# Side-chain replacements in a minibinder against an addiction module antidote protein

The target was an addiction module antidote protein from Gammaproteobacteria, or possibly one domain of it.

Target sequence: MGKTAEFKTSDYLQSEQDRAEYLKVALESNDDKLILLAMREIIDSMGGMSQLSQDTGLARESLYRTLSKKGNPRFDTLIKLLDYIGLEIDFIPKHKKAV

Starting binder sequence: SITLKELKKIFKKLIKESDVSDEIKKKFKRLLKNFLKDIVKHAKKNKKEAIMKFEVLKMYAINKGLDPELADEAYDAAVEYIESQ

Modelled complex:
């Protein structure tokens, strides 16, 4: 007997691959608010801020603030979060785009 | 302004008419259904964030193969609905 299907983020971010692809498209936006939002949704699919705090040792209140839409994660925090969700940083040369 | 019923119809069209697997269609049916529930519950207080969530969902849907023109149409309809709340 399982829990009800009201775990909405787990329904669309079921695999590590789906989470990576979701964050990747957010990163391609170059909008830090969208990137932070996508990270919050991925974290919610992985047990939320409480589970993240428990697994990383980062303080819960700091995580809520850091990942809010006004948040500005420290670089070391960002690296820990990316590692937690199964991503690593890769550098791709920027192509010219019409703006 | 657009009604919730009209928005649901546009979402259904996006899913039905995109050339993607049944597995992907099921995933996005759940996604958009849950998104609609969240909007209805929190629309007035969370307009900016709701629009931002759908922007990411649009980009993700296109990445997964849903039709880009229909995804843009769904995004525009969602924005219109949210802003009318």
């Amino acid at each position: 007997m399982g829990k009800t299907a009201e775990f909405k983020t787990s329904d669309y971010l079921q695999s590590e691959q789906d989470r990576a692809e979701y964050l990747k498209v957010a990163l391609e936006s170059n909008d830090d608010k969208l990137i932070l939002l996508a990270m919050r949704e991925i974290i919610d699919s992985m047990g939320g801020m409480s589970q993240l705090s428990q697994d990383t040792g980062l303080a819960r209140e700091s995580l809520y603030r850091t990942l809010s839409k006004k948040g500005n994660p420290r670089f070391d925090t960002l690296i820990k979060l990316l590692d937690y969700i199964g991503l690593e940083i890769d550098f791709i040369p920027k192509h010219k785009k019409a703006v | 302004s657009i009604t919730l019923k009209e928005l649901k119809k546009i979402f259904k069209k996006l899913i039905k008419e995109s050339d993607v697997s049944d597995e992907i269609k099921k995933k996005f049916k759940r996604l958009l259904k849950n998104f609609l529930k969240d909007i209805v519950k929190h629309a007035k207080k969370n307009k900016k964030e709701a629009i931002m969530k759908f922007e990411v969902l649009k980009m993700y849907a296109i990445n997964k193969g849903l039709d880009p023109e229909l995804a843009d149409e769904a995004y525009d309809a969602a924005v219109e609905y949210i802003e009318s709340q």

All structures and binding outcomes described here came from computational prediction, and none was measured.

## Charged positions on the second and third helices

In the variant combining K27R and E49V, recognition of the target was predicted to be poorer than in the starting design. Binder Lys27, in helix 2, had formed a salt bridge with target Asp18, and binder Glu49, in helix 3, another with target Arg40. Arginine preserves the positive charge, whereas valine cannot form an ion pair. The variant yielded no reliable model of the complex, however, and neither replacement could be singled out as the cause.

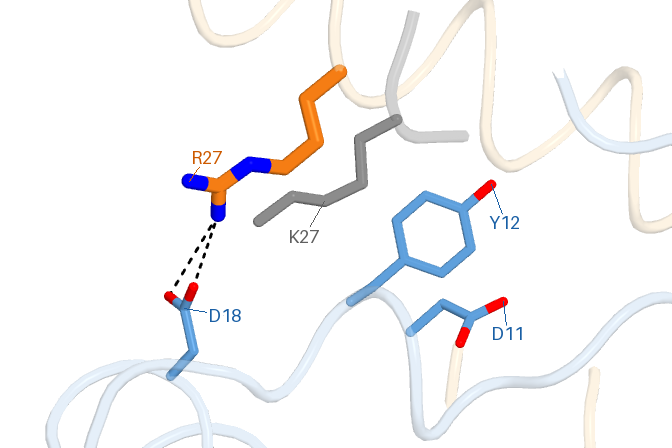
K27R beside target Asp11, Tyr12 and Asp18, with the old side chain in gray, the new in orange and the target's residues in blue. Here and below, any dashes link polar atoms that lie close in one sampled model; the description keeps to bonds found in a majority of the models.

The consequence of K48E for complex formation was a predicted gain. Binder Lys48, near the start of helix 3, had made no persistent contact, while the glutamate just reached target Lys33 and Lys69. Binder Met52 also gained packing against target Leu37. Reversing the charge beside two lysines probably turned repulsion into attraction, and this variant became the parent sequence.

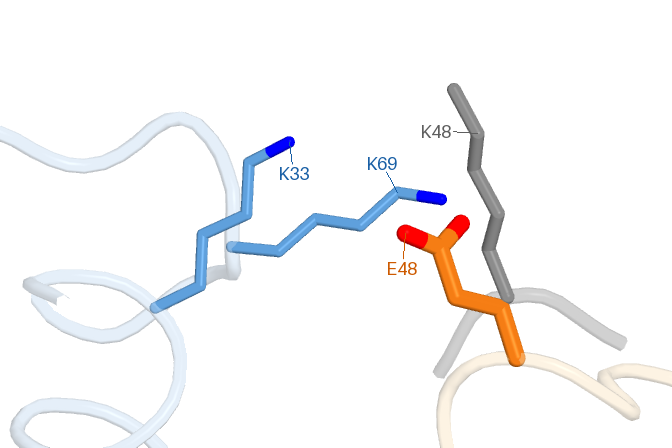
K48E shown with target Lys33 and Lys69.

## The surface around target Tyr12 and Tyr22

When it came to Y60H, predicted binding became much worse. Binder Tyr60, in helix 3, had hydrogen-bonded to target Asp18 and packed against Glu21 and Tyr22. Histidine lay against target Tyr12 and Tyr22 but lost the Asp18 and Glu21 contacts. Its smaller, more polar ring was presumably a poor substitute for tyrosine on this aromatic surface.

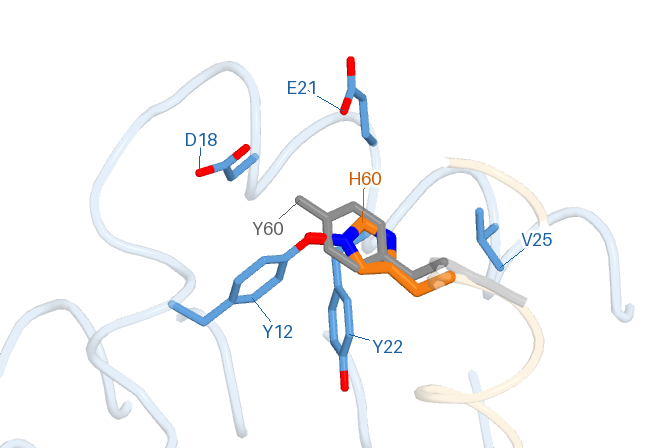
Y60H among target Tyr12, Asp18, Glu21, Tyr22 and Val25.

The outcome of H42F with V56D for engagement of the target was a large computed loss. Binder His42, in helix 2, had no stable contact in the parent sequence, whereas Val56, in helix 3, rested on target Tyr22 and Leu34. The variant could not be placed on the target with confidence. Burying an aspartate among nonpolar side chains is costly, making V56D the likelier cause, although it was not examined alone.

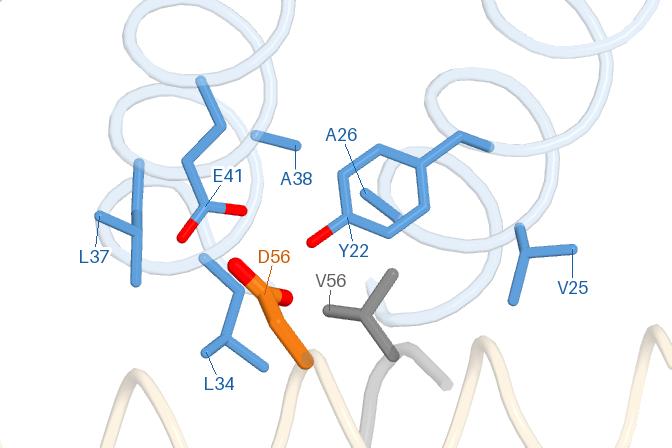
V56D with target Tyr22, Val25, Ala26, Leu34, Leu37, Ala38 and Glu41.

With L31K and E49D, modelled binding deteriorated sharply relative to the parent sequence. Binder Leu31, in helix 2, had packed on target Tyr12, but the lysine lay against Asp11 instead. Binder Asp49 formed a salt bridge with target Arg40, which Glu49 had only grazed in this parent. Elsewhere, binder Arg30 paired with target Asp11 and binder Tyr60 met target Tyr12. The new contacts evidently did not compensate, perhaps because nonpolar packing at position 31 mattered more.

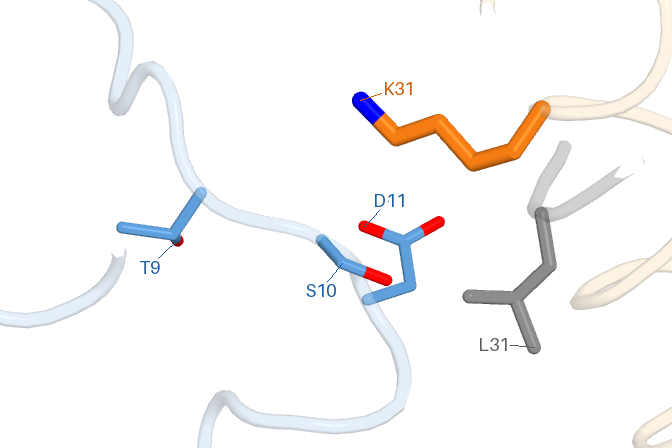
L31K near target Thr9, Ser10 and Asp11, with the old binder superimposed on the new pose.

The variant carrying L31I and V56L was predicted to bind more tightly than the parent sequence. Binder Ile31 preserved the packing on target Tyr12. Binder Leu56 retained valine's contacts with target Tyr22 and Leu34 and extended to Ala26, Leu37 and Ala38, while binder Arg30 gained packing and a salt bridge with target Asp11. Better filling of a hydrophobic pocket by the longer leucine was the most plausible explanation, though the replacements were not separated. Both joined K48E in the new parent sequence.

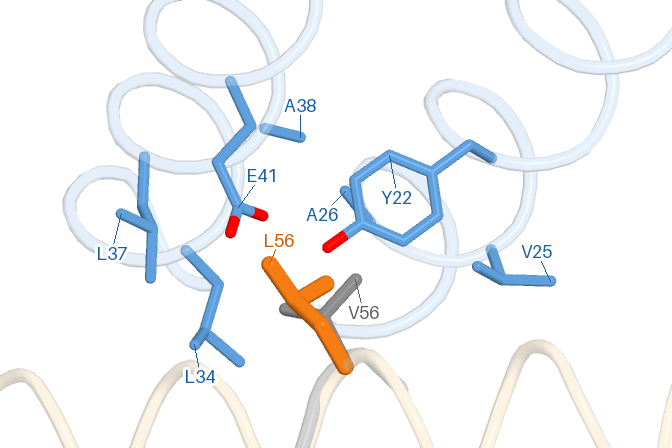
V56L surrounded by target Tyr22, Val25, Ala26, Leu34, Leu37, Ala38 and Glu41.

## The third helix and its flanking contacts

In the variant with R30I, I31T, E55P and M59K, predicted recognition of the target was far poorer. Binder Ile30 lost arginine's hold on target Asp11, although Thr31 still touched target Tyr12. In helix 3, Pro55 gave up glutamate's packing on target Leu34, and Lys59 kept methionine's contact with target Val25 but exchanged Ser29 for a salt bridge with Glu28. Binder Lys53 and Lys64 gained salt bridges to target Glu41 and Asp18, respectively, yet binder Leu56 slipped from target Leu34 and Leu37 toward Val25. Proline, which lacks a backbone amide hydrogen, may have distorted the helix beside Leu56, but any of the replacements could have contributed.

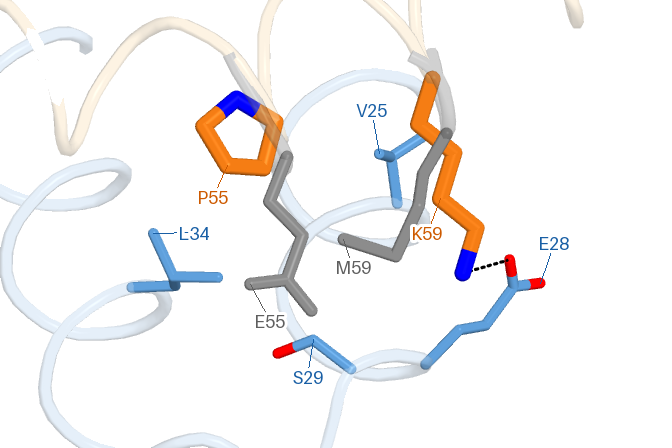
M59K and E55P opposite target Val25, Glu28, Ser29 and Leu34.

The combination of K13R, K27L, A50I and M52L made essentially no difference to predicted complex formation. Binder positions 13, in helix 1, and 50, in helix 3, had no lasting target contact before or after. Binder Leu27 kept lysine's packing on target Tyr12 without its salt bridge to Asp18, and Leu52 reproduced methionine's contacts with target Lys33, Leu34 and Leu37. Binder Arg30 moved from target Asp11 to Phe7, and binder Leu56 lost target Leu34. The Asp11 and Asp18 salt bridges thus appeared dispensable in this setting. The parent sequence was retained.

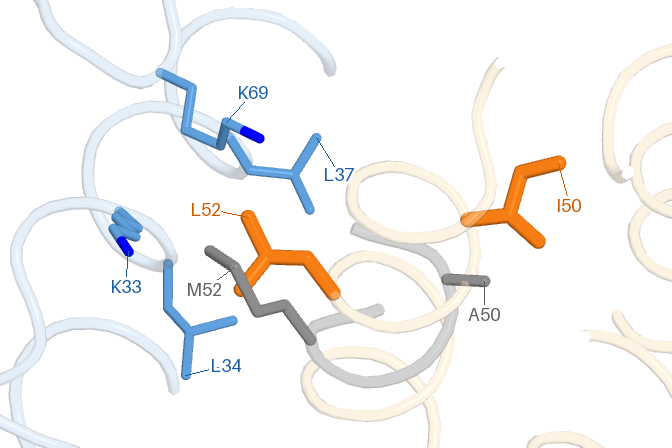
M52L and A50I shown with target Lys33, Leu34, Leu37 and Lys69.

As for K53H with Y60H, binding was computed to become much worse. Binder Lys53, in helix 3, had packed on target Leu37; histidine added contacts with Phe7 and Glu41, including a hydrogen bond to the latter. Binder His60 touched target Tyr12 and Tyr22, just as Tyr60 did in this parent, while binder Arg30 lost its packing on target Asp11. These contacts hardly explained so large a loss, but the earlier result for Y60H alone pointed to that replacement.

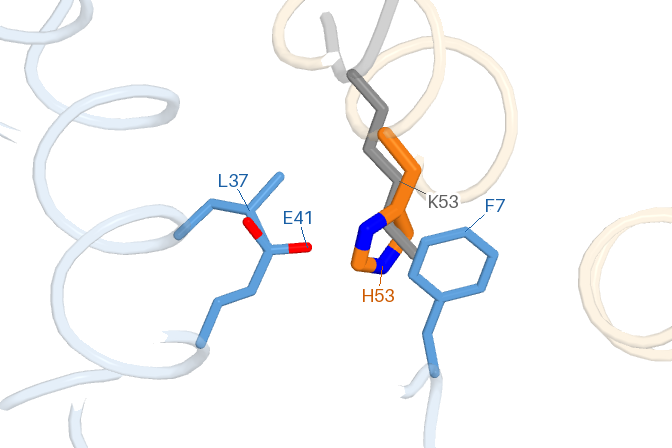
K53H beside target Phe7, Leu37 and Glu41.

The outcome of E48D, K53R, L56T and M59E together was a large loss in predicted engagement. Binder Glu48 formed a salt bridge with target Lys69 in the parent sequence, but the shorter aspartate scarcely reached it. Binder Thr56 kept only target Tyr22 from the pocket that leucine had filled, and Glu59 stayed on target Val25 while losing Ser29. Binder Arg53 remained on target Leu37 and added a salt bridge with Glu41. The loss of hydrophobic packing at position 56 probably outweighed this ion pair, although its share was not isolated.

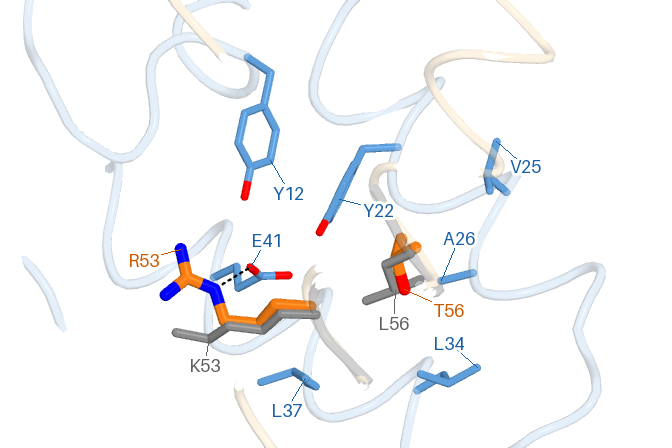
L56T and K53R with target Tyr12, Tyr22, Val25, Ala26, Leu34, Leu37 and Glu41.

## The region around target Leu34 and Leu37

With E49K, modelled binding held steady relative to the parent sequence, which was kept. Binder Glu49 had packed against target Leu37, and lysine brushed it only lightly. Tolerance of a full charge reversal suggested that the pairing with target Arg40 seen in some models contributed little.

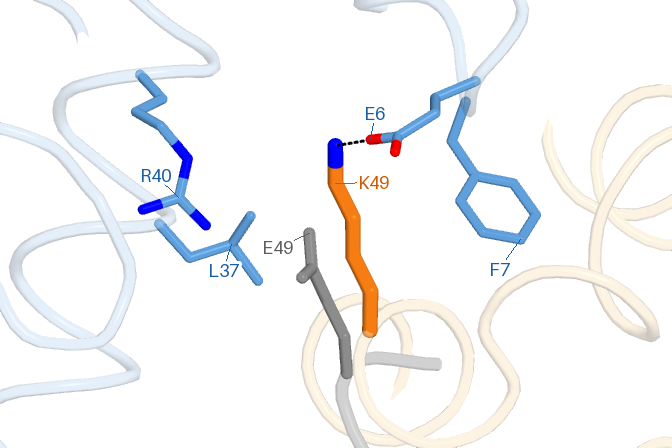
E49K near target Glu6, Phe7, Leu37 and Arg40.

The K53L variant was predicted to bind more loosely than the parent sequence. Leucine maintained binder Lys53's contact with target Leu37 but also lay against target Glu41. A nonpolar group can shield a carboxylate from water without offering a hydrogen bond in return, so the site probably suited a side chain with a nonpolar stem and a polar tip.

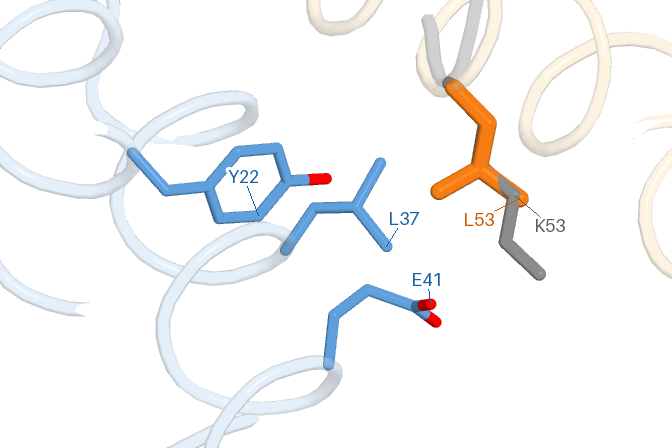
K53L shown with target Tyr22, Leu37 and Glu41.

In the M52K variant, computed recognition of the target was poorer. Binder Met52 had packed on target Lys33, Leu34 and Leu37. Lysine kept only Leu34 among these and formed a salt bridge with target Asp31. Binder Leu56 also lost target Leu34, and binder Arg30 its packing on target Asp11. Together with the earlier tolerance of leucine, this suggested that nonpolar coverage was worth more at position 52 than an ion pair.

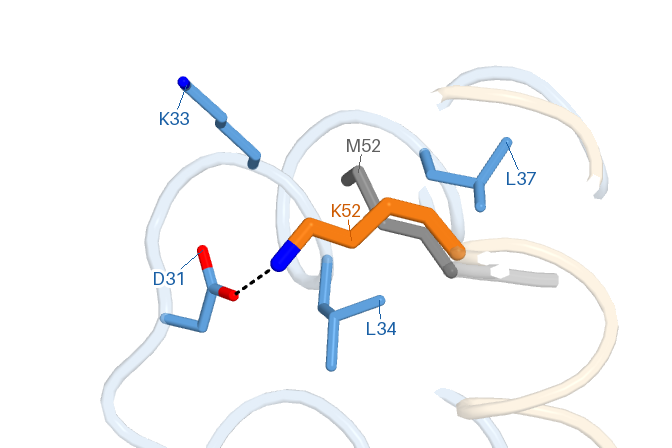
M52K among target Asp31, Lys33, Leu34 and Leu37.

## The connecting loop and the rim of the interface

For N46D, M52L, K53Q and M59L together, the consequence for complex formation was a predicted gain. Binder Asn46, in the loop before helix 3, had made no regular contact, whereas aspartate formed a salt bridge with target Lys69. Binder Gln53 kept target Leu37, reached Phe7 and hydrogen-bonded to Glu41, consistent with a preference for a polar tip.

Binder Leu52 held target Lys33 and Leu34 but not Leu37, and Leu59 held target Val25 but not Ser29. Binder Leu56 lost target Leu34, and binder Glu55 came close to the like-charged target Asp31. The new polar contacts may have outweighed these costs, but no single replacement could be credited. All four were carried into the parent sequence.

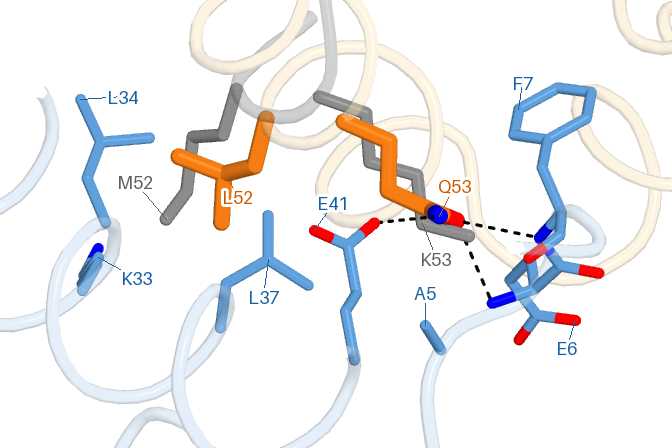
K53Q and M52L with target Ala5, Glu6, Phe7, Lys33, Leu34, Leu37 and Glu41.

When it came to N34G with A50V, predicted binding stayed about where it was. Binder Asn34, in helix 2, had hydrogen-bonded to target Asp11, while glycine only skimmed target Lys8. Binder Val50 lost the contact that alanine made with target Phe7 in this parent. Binder Leu52 gained packing on target Lys69, and binder Gln53 lost its hydrogen bond to target Glu41. None of the lost contacts therefore seemed essential, and the parent sequence stood.

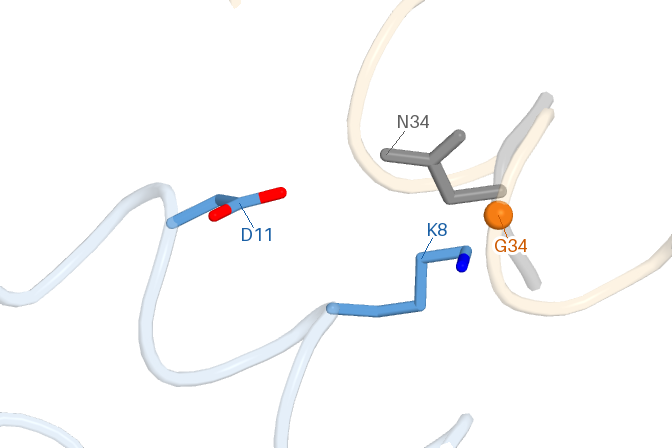
N34G beside target Lys8 and Asp11.

The outcome of E48D with Y60R for engagement of the target was a large predicted loss. Binder Glu48 had bridged target Lys33 and Lys69, but aspartate only approached Lys69. Binder Arg60 kept tyrosine's contact with target Tyr22 and lost Tyr12, while binder Gln53 lost both its packing on target Phe7 and its hydrogen bond to Glu41. Shortening the acid and removing the aromatic ring were each plausible causes.

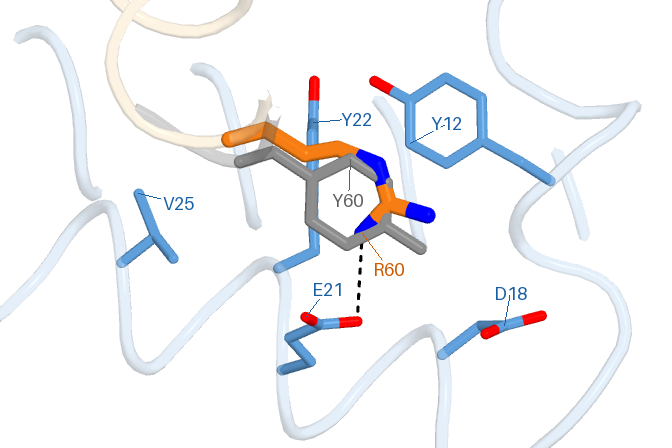
Y60R among target Tyr12, Asp18, Glu21, Tyr22 and Val25.

## What the target favored in a binder

The best design carried L31I, N46D, K48E, M52L, K53Q, V56L and M59L. Its interface was modelled with confidence, and it was predicted to bind far better than the starting design.

Final binder sequence: SITLKELKKIFKKLIKESDVSDEIKKKFKRILKNFLKDIVKHAKKDKEEAILQFELLKLYAINKGLDPELADEAYDAAVEYIESQ

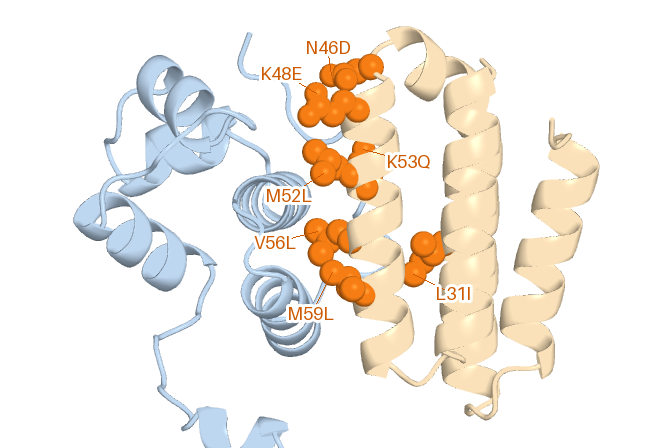
The whole final complex, with the target in pale blue, the binder in pale orange and side chains that differ from the start as orange spheres.

The predictions favored a hydrophobic core carried mainly by binder helix 3. Leucine at position 56 filled the pocket lined by target Tyr22, Ala26, Leu37 and Ala38, and tyrosine at 60 covered target Tyr12 and Tyr22. Methionine or leucine suited position 52, against target Lys33 and Leu34, and position 59, against target Val25. From helix 2, leucine or isoleucine at 31 packed on target Tyr12.

Around this core, the models favored glutamate at binder position 48, long enough to reach target Lys33 and Lys69. Aspartate at 46 and a polar-tipped side chain such as glutamine at 53, between target Leu37 and Glu41, were also supported, though these two replacements were tested only in combination. Binder positions 13, 27, 34, 49 and 50 each tolerated at least one replacement.

The clearest replacements to avoid, each predicted to weaken binding on its own, were histidine at binder position 60, lysine at 52 and leucine at 53. Polar or charged residues at 31, 56 or 59, proline at 55, aspartate at 48 and arginine at 60 appeared only in combinations with much poorer predicted binding. Overall, the predictions favored preserving nonpolar and aromatic packing, since new salt bridges repeatedly failed to make up for its loss.